Q: How does a nanobody grip a surface where exposed hydrophobic side chains lie among charged groups and backbone atoms that need hydrogen-bond partners? The site spans strands, loops and helices of holo-[acyl-carrier-protein] synthase from Veillonellaceae.

The target, possibly one domain of the protein: MRCGIDIVQISRIEDMSMNHEKSLSRFFTEREIMYCRQRVRGQYASLAGIFAAKEAFFKALGTGFRKGKWTEVEIDHTDMGAPFFVFYGYYNQTAMALSGYMPALSISHDGDYAVAQVVWEIS

The starting nanobody: QLQLVESGGGLVQAGGSMRLSCAASGTIIDYYVGWHRQAPGKQRELVAKIYKTRPGYDDSVKGRFTISRDNTKNTVYLQMNSLKVEDTAVYYCAAVPVVPGGMIYWGQGTQVTVSS

The predicted pose of the binder on its target:
């Protein structure tokens, strides 16, 4: 079993979105951005949650972010709103080599903070 | 136990087209289904995926490949057009559950060989 947790300040993500729009596309896929923008009052909380999920994944991986791109770790959602990982490129190769199971992901936010937790069976 | 069987691979000339099929032994509604490929000496990479009606593509195949699904047949398709020699690989179907911590199911693979 591996785990990772990360906490992200929502106001920092809001600042990135408003003042550093190019940086947004370095960390988020188009689908992630579109998903968050549909959440009128919660868009920055949702973006912060996605960012925290990627950080939590890198912690659970045990190496941190080393190669590839942040957009190779994508968070998609079920129709009921539950988040799940989709991997591309280097992080797809790395994740599939490490386990036959997908990492479990949970995201929550309150106030100016978003938190994500990853639990991952390595088998 | 979900089982996946790929079909449709073979030999094709560059510029040609080919359609792969991935037949599942049960419902795939609660999965995203992806096509991966592995060329000799290279690592397995995601080529295309589909969840419900939302496809996604690796940049190397965007505009050339189309993924689709038929839920009544529990089958996912990969239409490959404008094939290049670098598309030569074993193509694998994968079903990835969207539930927390779910097991990934893989097919056995089908060879695609693109000759010049």
């Amino acid at each position: 079993m591996r785990c990772g947790i990360d906490i992200v300040q929502i106001s920092r993500i809001e600042d990135m979105s408003m003042n550093h729009e190019k940086s947004l596309s370095r960390f988020f896929t188009e689908r992630e951005i579109m998903y968050c923008r549909q959440r009128v009052r919660g868009q920055y909380a949702s973006l912060a949650g996605i960012f925290a999920a990627k950080e939590a994944f890198f912690k659970a991986l045990g190496t941190g972010f080393r190669k590839g791109k942040w957009t190779e770790v994508e968070i998609d959602h079920t129709d009921m709103g539950a988040p799940f990982f989709v991997f591309y490129g280097y992080y797809n190769q790395t994740a599939m080599a490490l386990s036959g199971y997908m990492p479990a992901l949970s995201i929550s936010h309150d106030g100016d903070y978003a938190v994500a937790q990853v639990v991952w069976e390595i088998s | 136990q979900l089982q996946l069987v790929e079909s449709g691979g073979g030999l094709v000339q560059a510029g040609g087209s080919m359609r792969l099929s991935c037949a599942a032994s049960g419902t795939i509604i609660d999965y995203y289904v992806g096509w991966h490929r592995q060329a000799p000496g290279k690592q397995r990479e995601l080529v295309a995926k589909i969840y419900k009606t939302r496809p996604g593509y690796d940049d190397s195949v965007k505009g050339r490949f189309t993924i689709s699904r038929d839920n009544t047949k529990n089958t996912v398709y990969l239409q490959m057009n404008s094939l290049k020699v670098e598309d030569t690989a074993v193509y694998y179907c994968a079903a990835v559950p969207v539930v927390p911590g779910g097991m990934i199911y893989w097919g056995q693979g089908t060879q695609v060989t693109v000759s010049s």

A: In general, a binder has to cover the hydrophobic groups while compensating any polar groups it cuts off from water. The structures and outcomes here are all computed, and none of these nanobodies has been made or assayed. Numbering runs sequentially along each chain, with no antibody scheme, and each mutant is compared with the baseline, the best design so far.

Q: What does G102W do in the binder's CDR3 loop?

A: It ranks about level with the baseline. Gly102 makes a backbone hydrogen bond with target Met102, whereas tryptophan loses it and only grazes target Tyr101. Binder Lys49 also loses a salt bridge to target Glu74, so neither link seems essential.

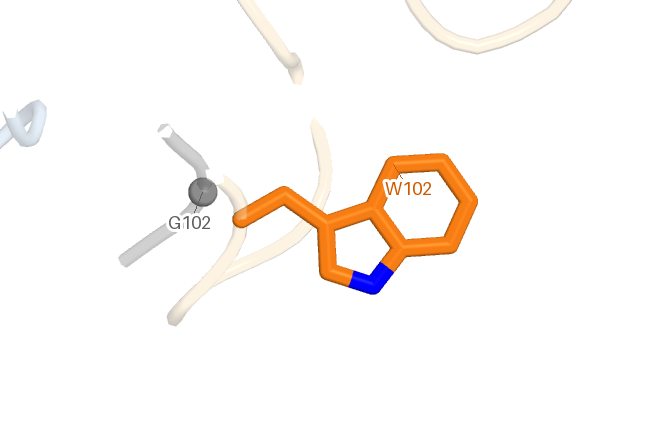
G102W, with the old residue gray and the new one orange; target residues, blue in close-ups, are too distant to appear here. In every panel, a dashed line is a polar contact in that particular model; only those that persist from model to model count as bonds in the text.

Q: And I104S, further along CDR3?

A: This mutant is expected to be a weaker binder. Ile104 rests against target Met96, Gly100 and Met102, with a backbone hydrogen bond to that glycine. Serine keeps the bond but gives up the packing, which suggests that hydrophobic bulk matters here.

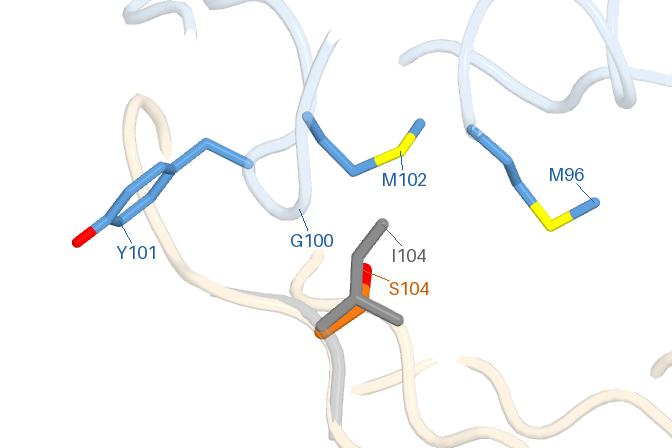
I104S beside target Met96, Gly100, Tyr101 and Met102.

Q: What about V98F together with M103N, both in CDR3?

A: The pair ranks far lower. In the baseline, Val98 lies against target Thr78 and Phe84, and Met103 against target Tyr101. The mutant cannot be placed reliably on the target, so there are no new contacts to interpret, and neither replacement can be blamed alone.

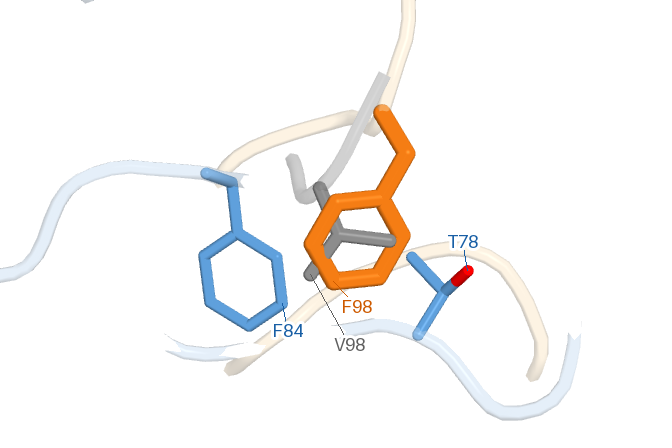
V98F with target Thr78 and Phe84.

Q: How does K49V in CDR2 fare alongside G101Y in CDR3?

A: Predicted affinity is essentially unchanged. Valine retains Lys49's contact with target Val86, shedding both the salt bridges to target Glu74 and Asp76 and the closeness to like-charged target Arg31. The new tyrosine leans on target Ala104, which glycine hardly reaches. Gains and losses may cancel, though the pair leaves their separate effects unknown.

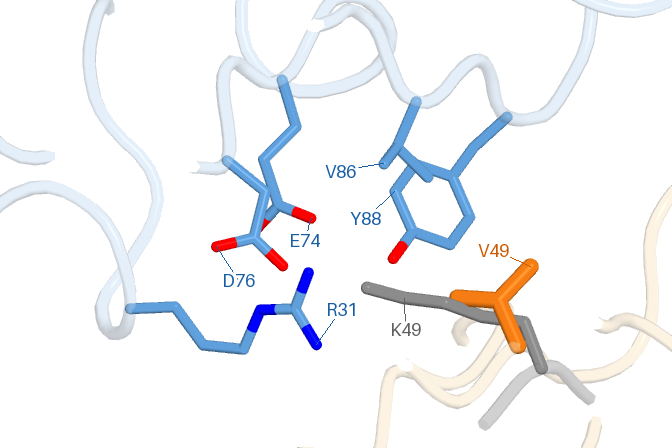
K49V among target Arg31, Glu74, Asp76, Val86 and Tyr88.

Q: What happens with G101D?

A: It is expected to reduce affinity. Binder Gly101 only skims the target from Tyr101 to Ala104. Aspartate brings a negative charge near target Glu121, and repulsion between the two carboxylates is the likely cost.

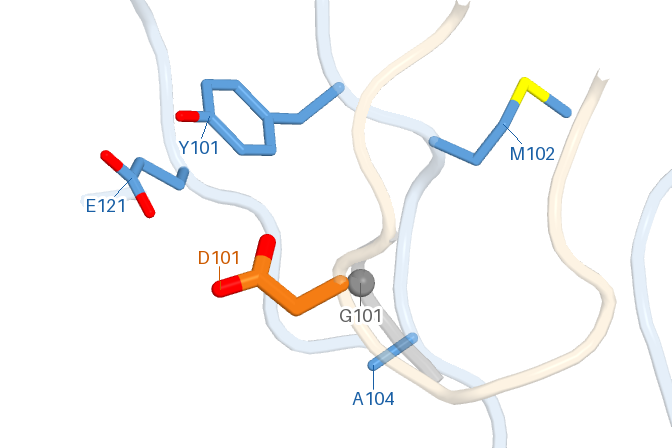
G101D with target Tyr101, Met102, Ala104 and Glu121.

Q: Where does Y51N, in CDR2, rank?

A: Lower than the baseline. The ring of Tyr51 covers target Thr78 and Phe84, while the shorter asparagine merely brushes target Arg31 and Asp76. Binder Arg54 also loses its salt bridge to that aspartate. A new hydrogen bond from binder Gln43 to target Gln93 apparently cannot make up the difference.

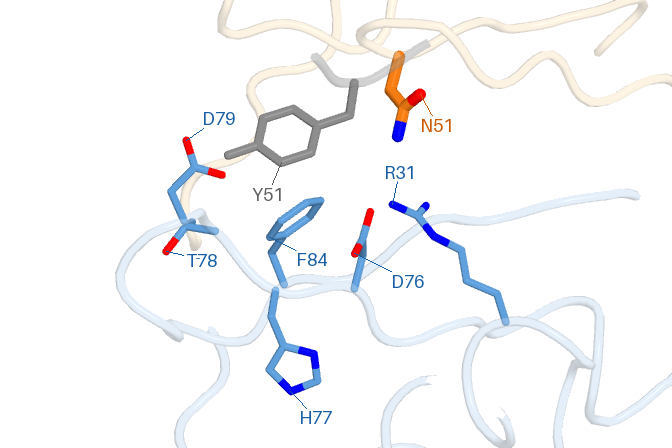
Y51N near target Arg31, Asp76, Thr78 and Phe84.

Q: And R54H, in the same loop?

A: The ranking hardly moves. Arg54 sits in mixed surroundings, attracted to target Asp76 but close to positive target Arg31. Histidine gives up both charge interactions and settles against that arginine, which loses its hydrogen bond to the backbone of binder Pro55. It looks like an even trade.

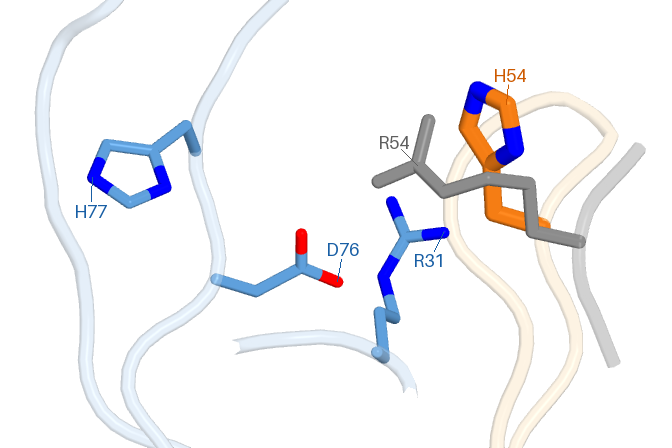
R54H with target Arg31, Asp76 and His77.

Q: What does R54N give?

A: It is expected to bind about as well as the baseline. Asparagine has no salt bridge to target Asp76 and scarcely meets target Arg31. Both replacements at this position suggest that the binder arginine's attraction and repulsion roughly offset each other.

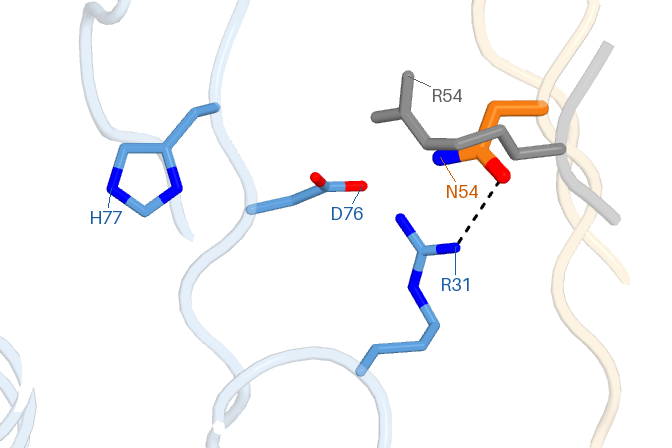
R54N beside target Arg31, Asp76 and His77.

Q: Back in CDR3, how does V98W do?

A: A weaker binder is expected. Tryptophan keeps valine's contact with target Thr78 but meets target Ala82 in place of Phe84. The compact valine probably fits against the phenylalanine in a way that the broad indole ring cannot.

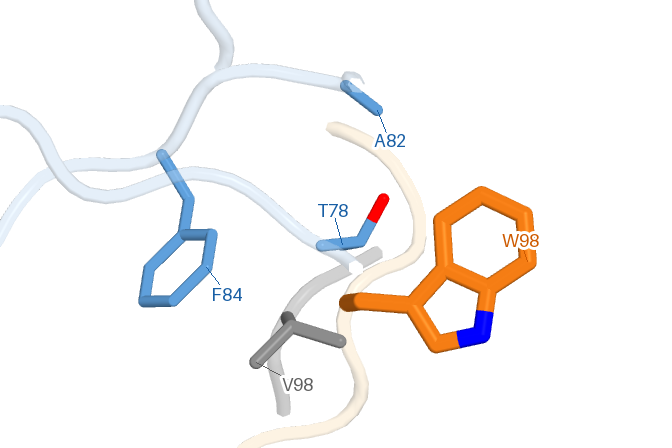
V98W with target Thr78, Ala82 and Phe84.

Q: What is the effect of G101P?

A: It leaves the ranking about the same. Proline makes fuller contact with target Ala104 than glycine does, while binder Ile104 slips off target Met96. The loop seems to tolerate a stiffer residue here without profiting from it.

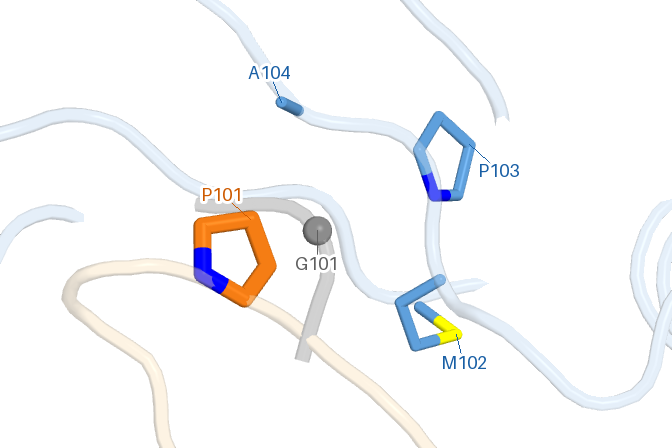
G101P next to target Met102, Pro103 and Ala104.

Q: And proline in CDR2, as Y51P?

A: That is expected to reduce affinity sharply. The tyrosine's packing against target Thr78 and Phe84 disappears, leaving glancing contact with target Arg31 and Asp76, and binder Lys49 loses its salt bridge to the latter. Proline may also distort the backbone, which would explain a larger penalty than asparagine's.

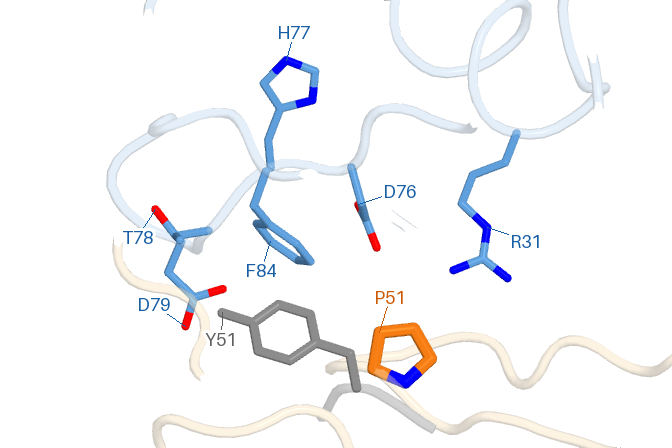
Y51P among target Arg31, Asp76, Thr78 and Phe84.

Q: How does I104M compare?

A: It ranks on a par with the baseline. Methionine preserves the backbone bond to target Gly100 and the packing against target Met102, although contact with target Met96 goes, as does the salt bridge from binder Lys52 to target Asp79. Set beside serine, this suggests that covering Met102 is an important part of the position's job.

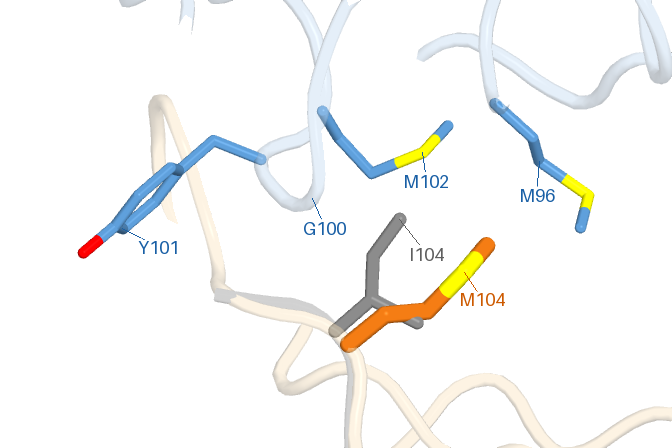
I104M with target Met96, Gly100, Tyr101 and Met102.

Q: What about Y32W, in CDR1?

A: No real change in affinity is predicted. Tyr32 touches target Phe84 and Val86, and tryptophan holds on to only the valine. A larger aromatic ring appears to offer nothing extra.

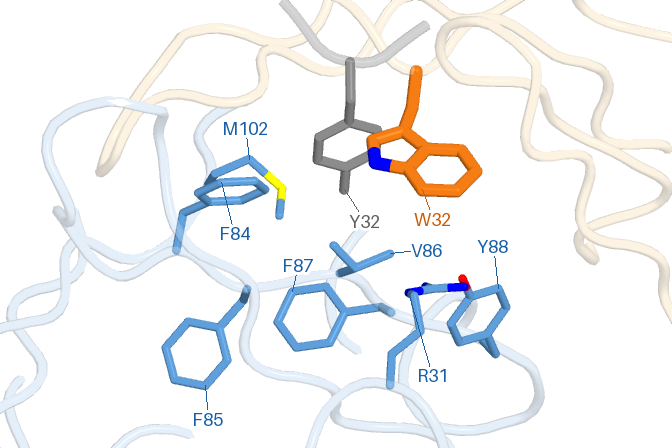
Y32W with target residues including Phe84, Phe85 and Val86.

Q: What comes of Y51H?

A: This mutant ranks lower. Although aromatic, histidine loses the tyrosine's contacts with target Thr78 and Phe84 and only just reaches target Asp76. Elsewhere, binder Tyr32 and His36 gain hydrogen bonds, but binder Lys49 loses its salt bridges and binder Gln43 its packing. The smaller, more polar ring seems a poor substitute.

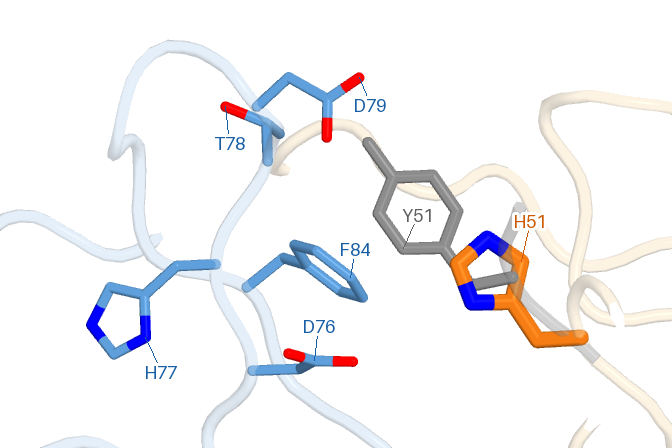
Y51H near target Asp76, Thr78 and Phe84.

Q: And K52R in CDR2 combined with G102V in CDR3?

A: Together they are expected to enhance affinity, and both enter the baseline. Arginine forms a salt bridge with target Asp79, just as lysine does. Valine loses glycine's backbone bond to target Met102 and lightly brushes target Tyr101. These contacts do not explain the gain, and neither replacement can take the credit alone.

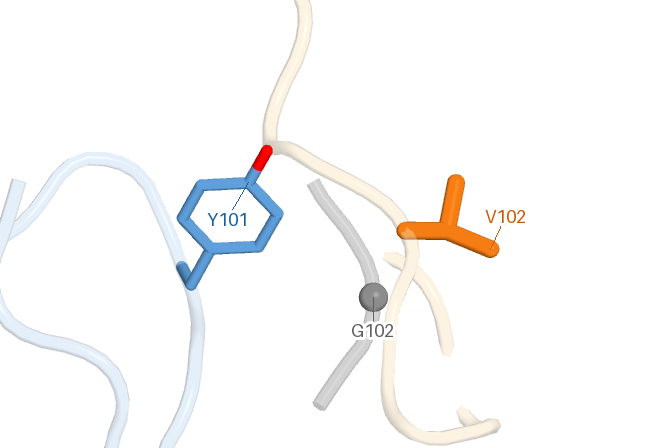
G102V beside target Tyr101.

Q: What does I104S do on this new baseline?

A: It is expected to be a much weaker binder. Serine again gives up the packing against target Met96, Gly100 and Met102, and this time the backbone bond to Gly100 goes too, which may account for the steeper drop. Binder Arg44 picks up contact with target Met96 without rescuing the mutant.

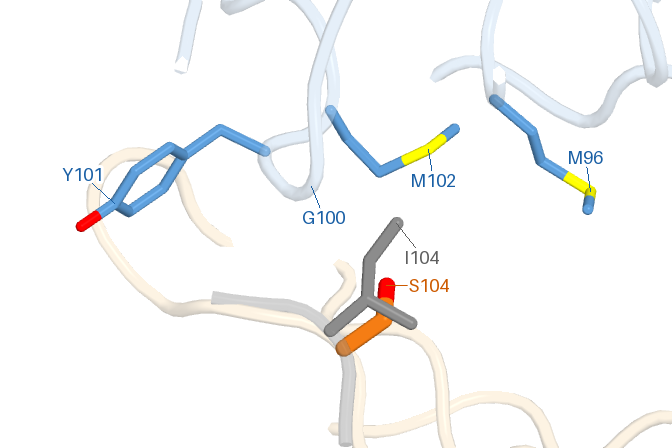
I104S with target Met96, Gly100, Tyr101 and Met102.

Q: How about P100M with I104L, both in CDR3?

A: They rank far lower. Methionine sits against target Ala104, as proline does. Leucine still reaches target Met96 and Met102 and adds Tyr101, but loses isoleucine's packing and backbone bond with target Gly100. Either the altered branching or the removal of a rigid proline could shift the loop, and this mutant cannot separate the two.

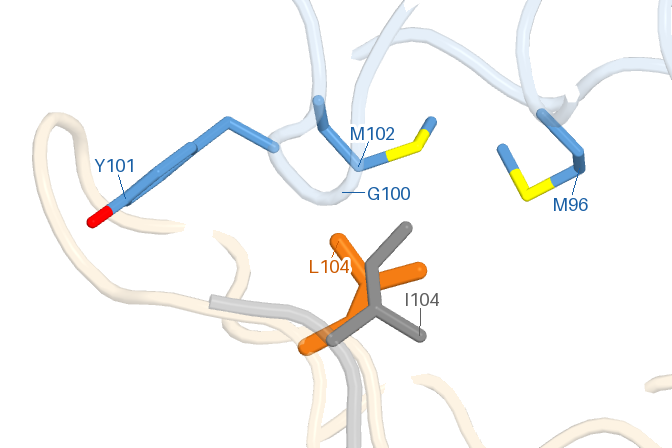
I104L among target Met96, Gly100, Tyr101 and Met102.

Q: In CDR1, what does Y32Q do?

A: The mutant is expected to be a stronger binder and becomes the baseline. Glutamine stays against target Phe84, lets go of Val86 and forms a hydrogen bond to the backbone of target Phe85. Neither tyrosine nor tryptophan makes that bond, so the flexible amide may suit this strand better. Binder Lys49 could also contribute, as it leaves target Arg31 and Asp76 and bonds to the backbone of target Phe87.

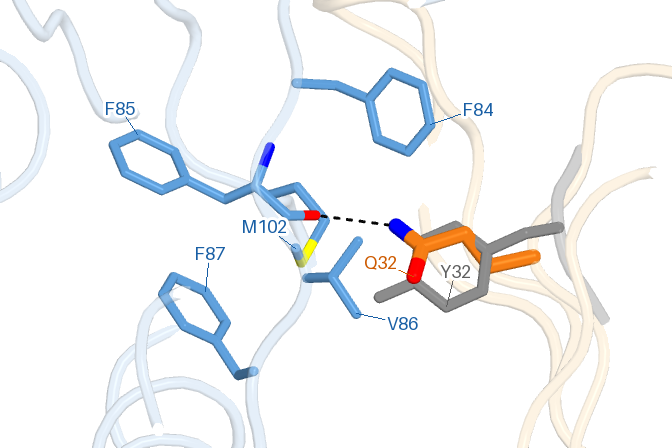
Y32Q with target Phe84, Phe85, Val86, Phe87 and Met102.

Q: And V96I, in CDR3?

A: It ranks higher and is carried forward. Both valine and isoleucine rest on target Met102, so no new partner explains the gain. The additional carbon plausibly fills the space beside the methionine more snugly.

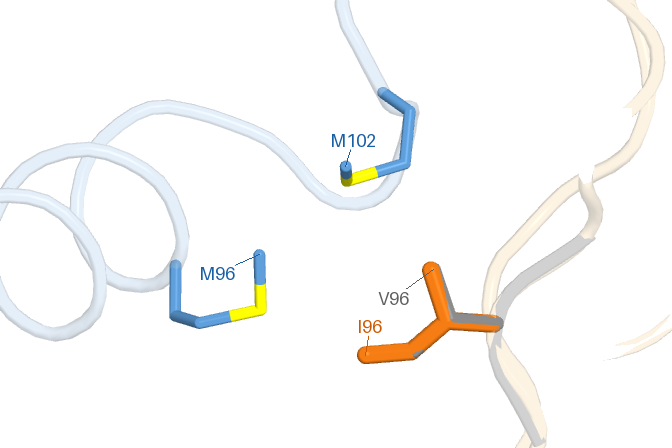
V96I beside target Met96 and Met102.

Q: Which design ranks highest overall?

A: The one carrying Y32Q, K52R, V96I and G102V. It is expected to be a far stronger binder than the start, and its interface is modelled with confidence.

Its sequence: QLQLVESGGGLVQAGGSMRLSCAASGTIIDYQVGWHRQAPGKQRELVAKIYRTRPGYDDSVKGRFTISRDNTKNTVYLQMNSLKVEDTAVYYCAAIPVVPGVMIYWGQGTQVTVSS

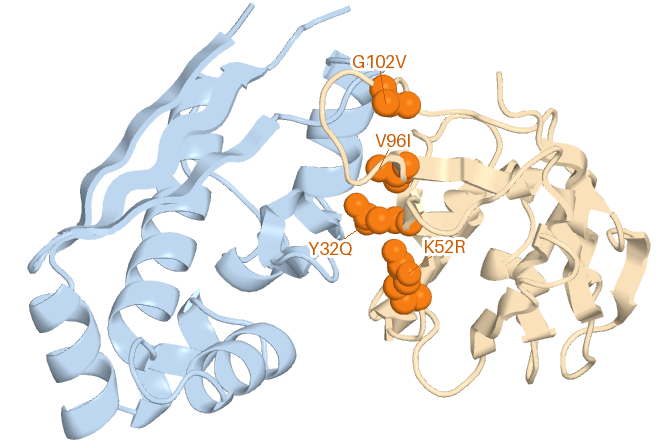
The whole final complex, with the target pale blue, the binder pale orange and the side chains at Y32Q, K52R, V96I and G102V as orange spheres.

Q: So what does this target want from a binder?

A: The predictions favor close-fitting cover for two hydrophobic patches. Around target Met102, they favor isoleucine at binder position 96 and isoleucine or methionine at 104, with the backbone there bonded to target Gly100. Around target Phe84 and Thr78, they favor tyrosine at binder position 51, a compact valine at 98, and a glutamine at 32 that can reach the target's backbone.

Binder Arg52, facing target Asp79, is favored together with binder Val102, though only as a pair. Binder position 54 is more permissive, probably because it faces charges of both signs.

The replacements to avoid in the binder are small polar residues or proline at 51, serine at 104, a bulky aromatic at 98, and a negative charge at 101, near target Glu121. Even a hydrophobic pair such as P100M with I104L is disfavored, so the predictions appear to reward exact shape and backbone fit as well as hydrophobic contact.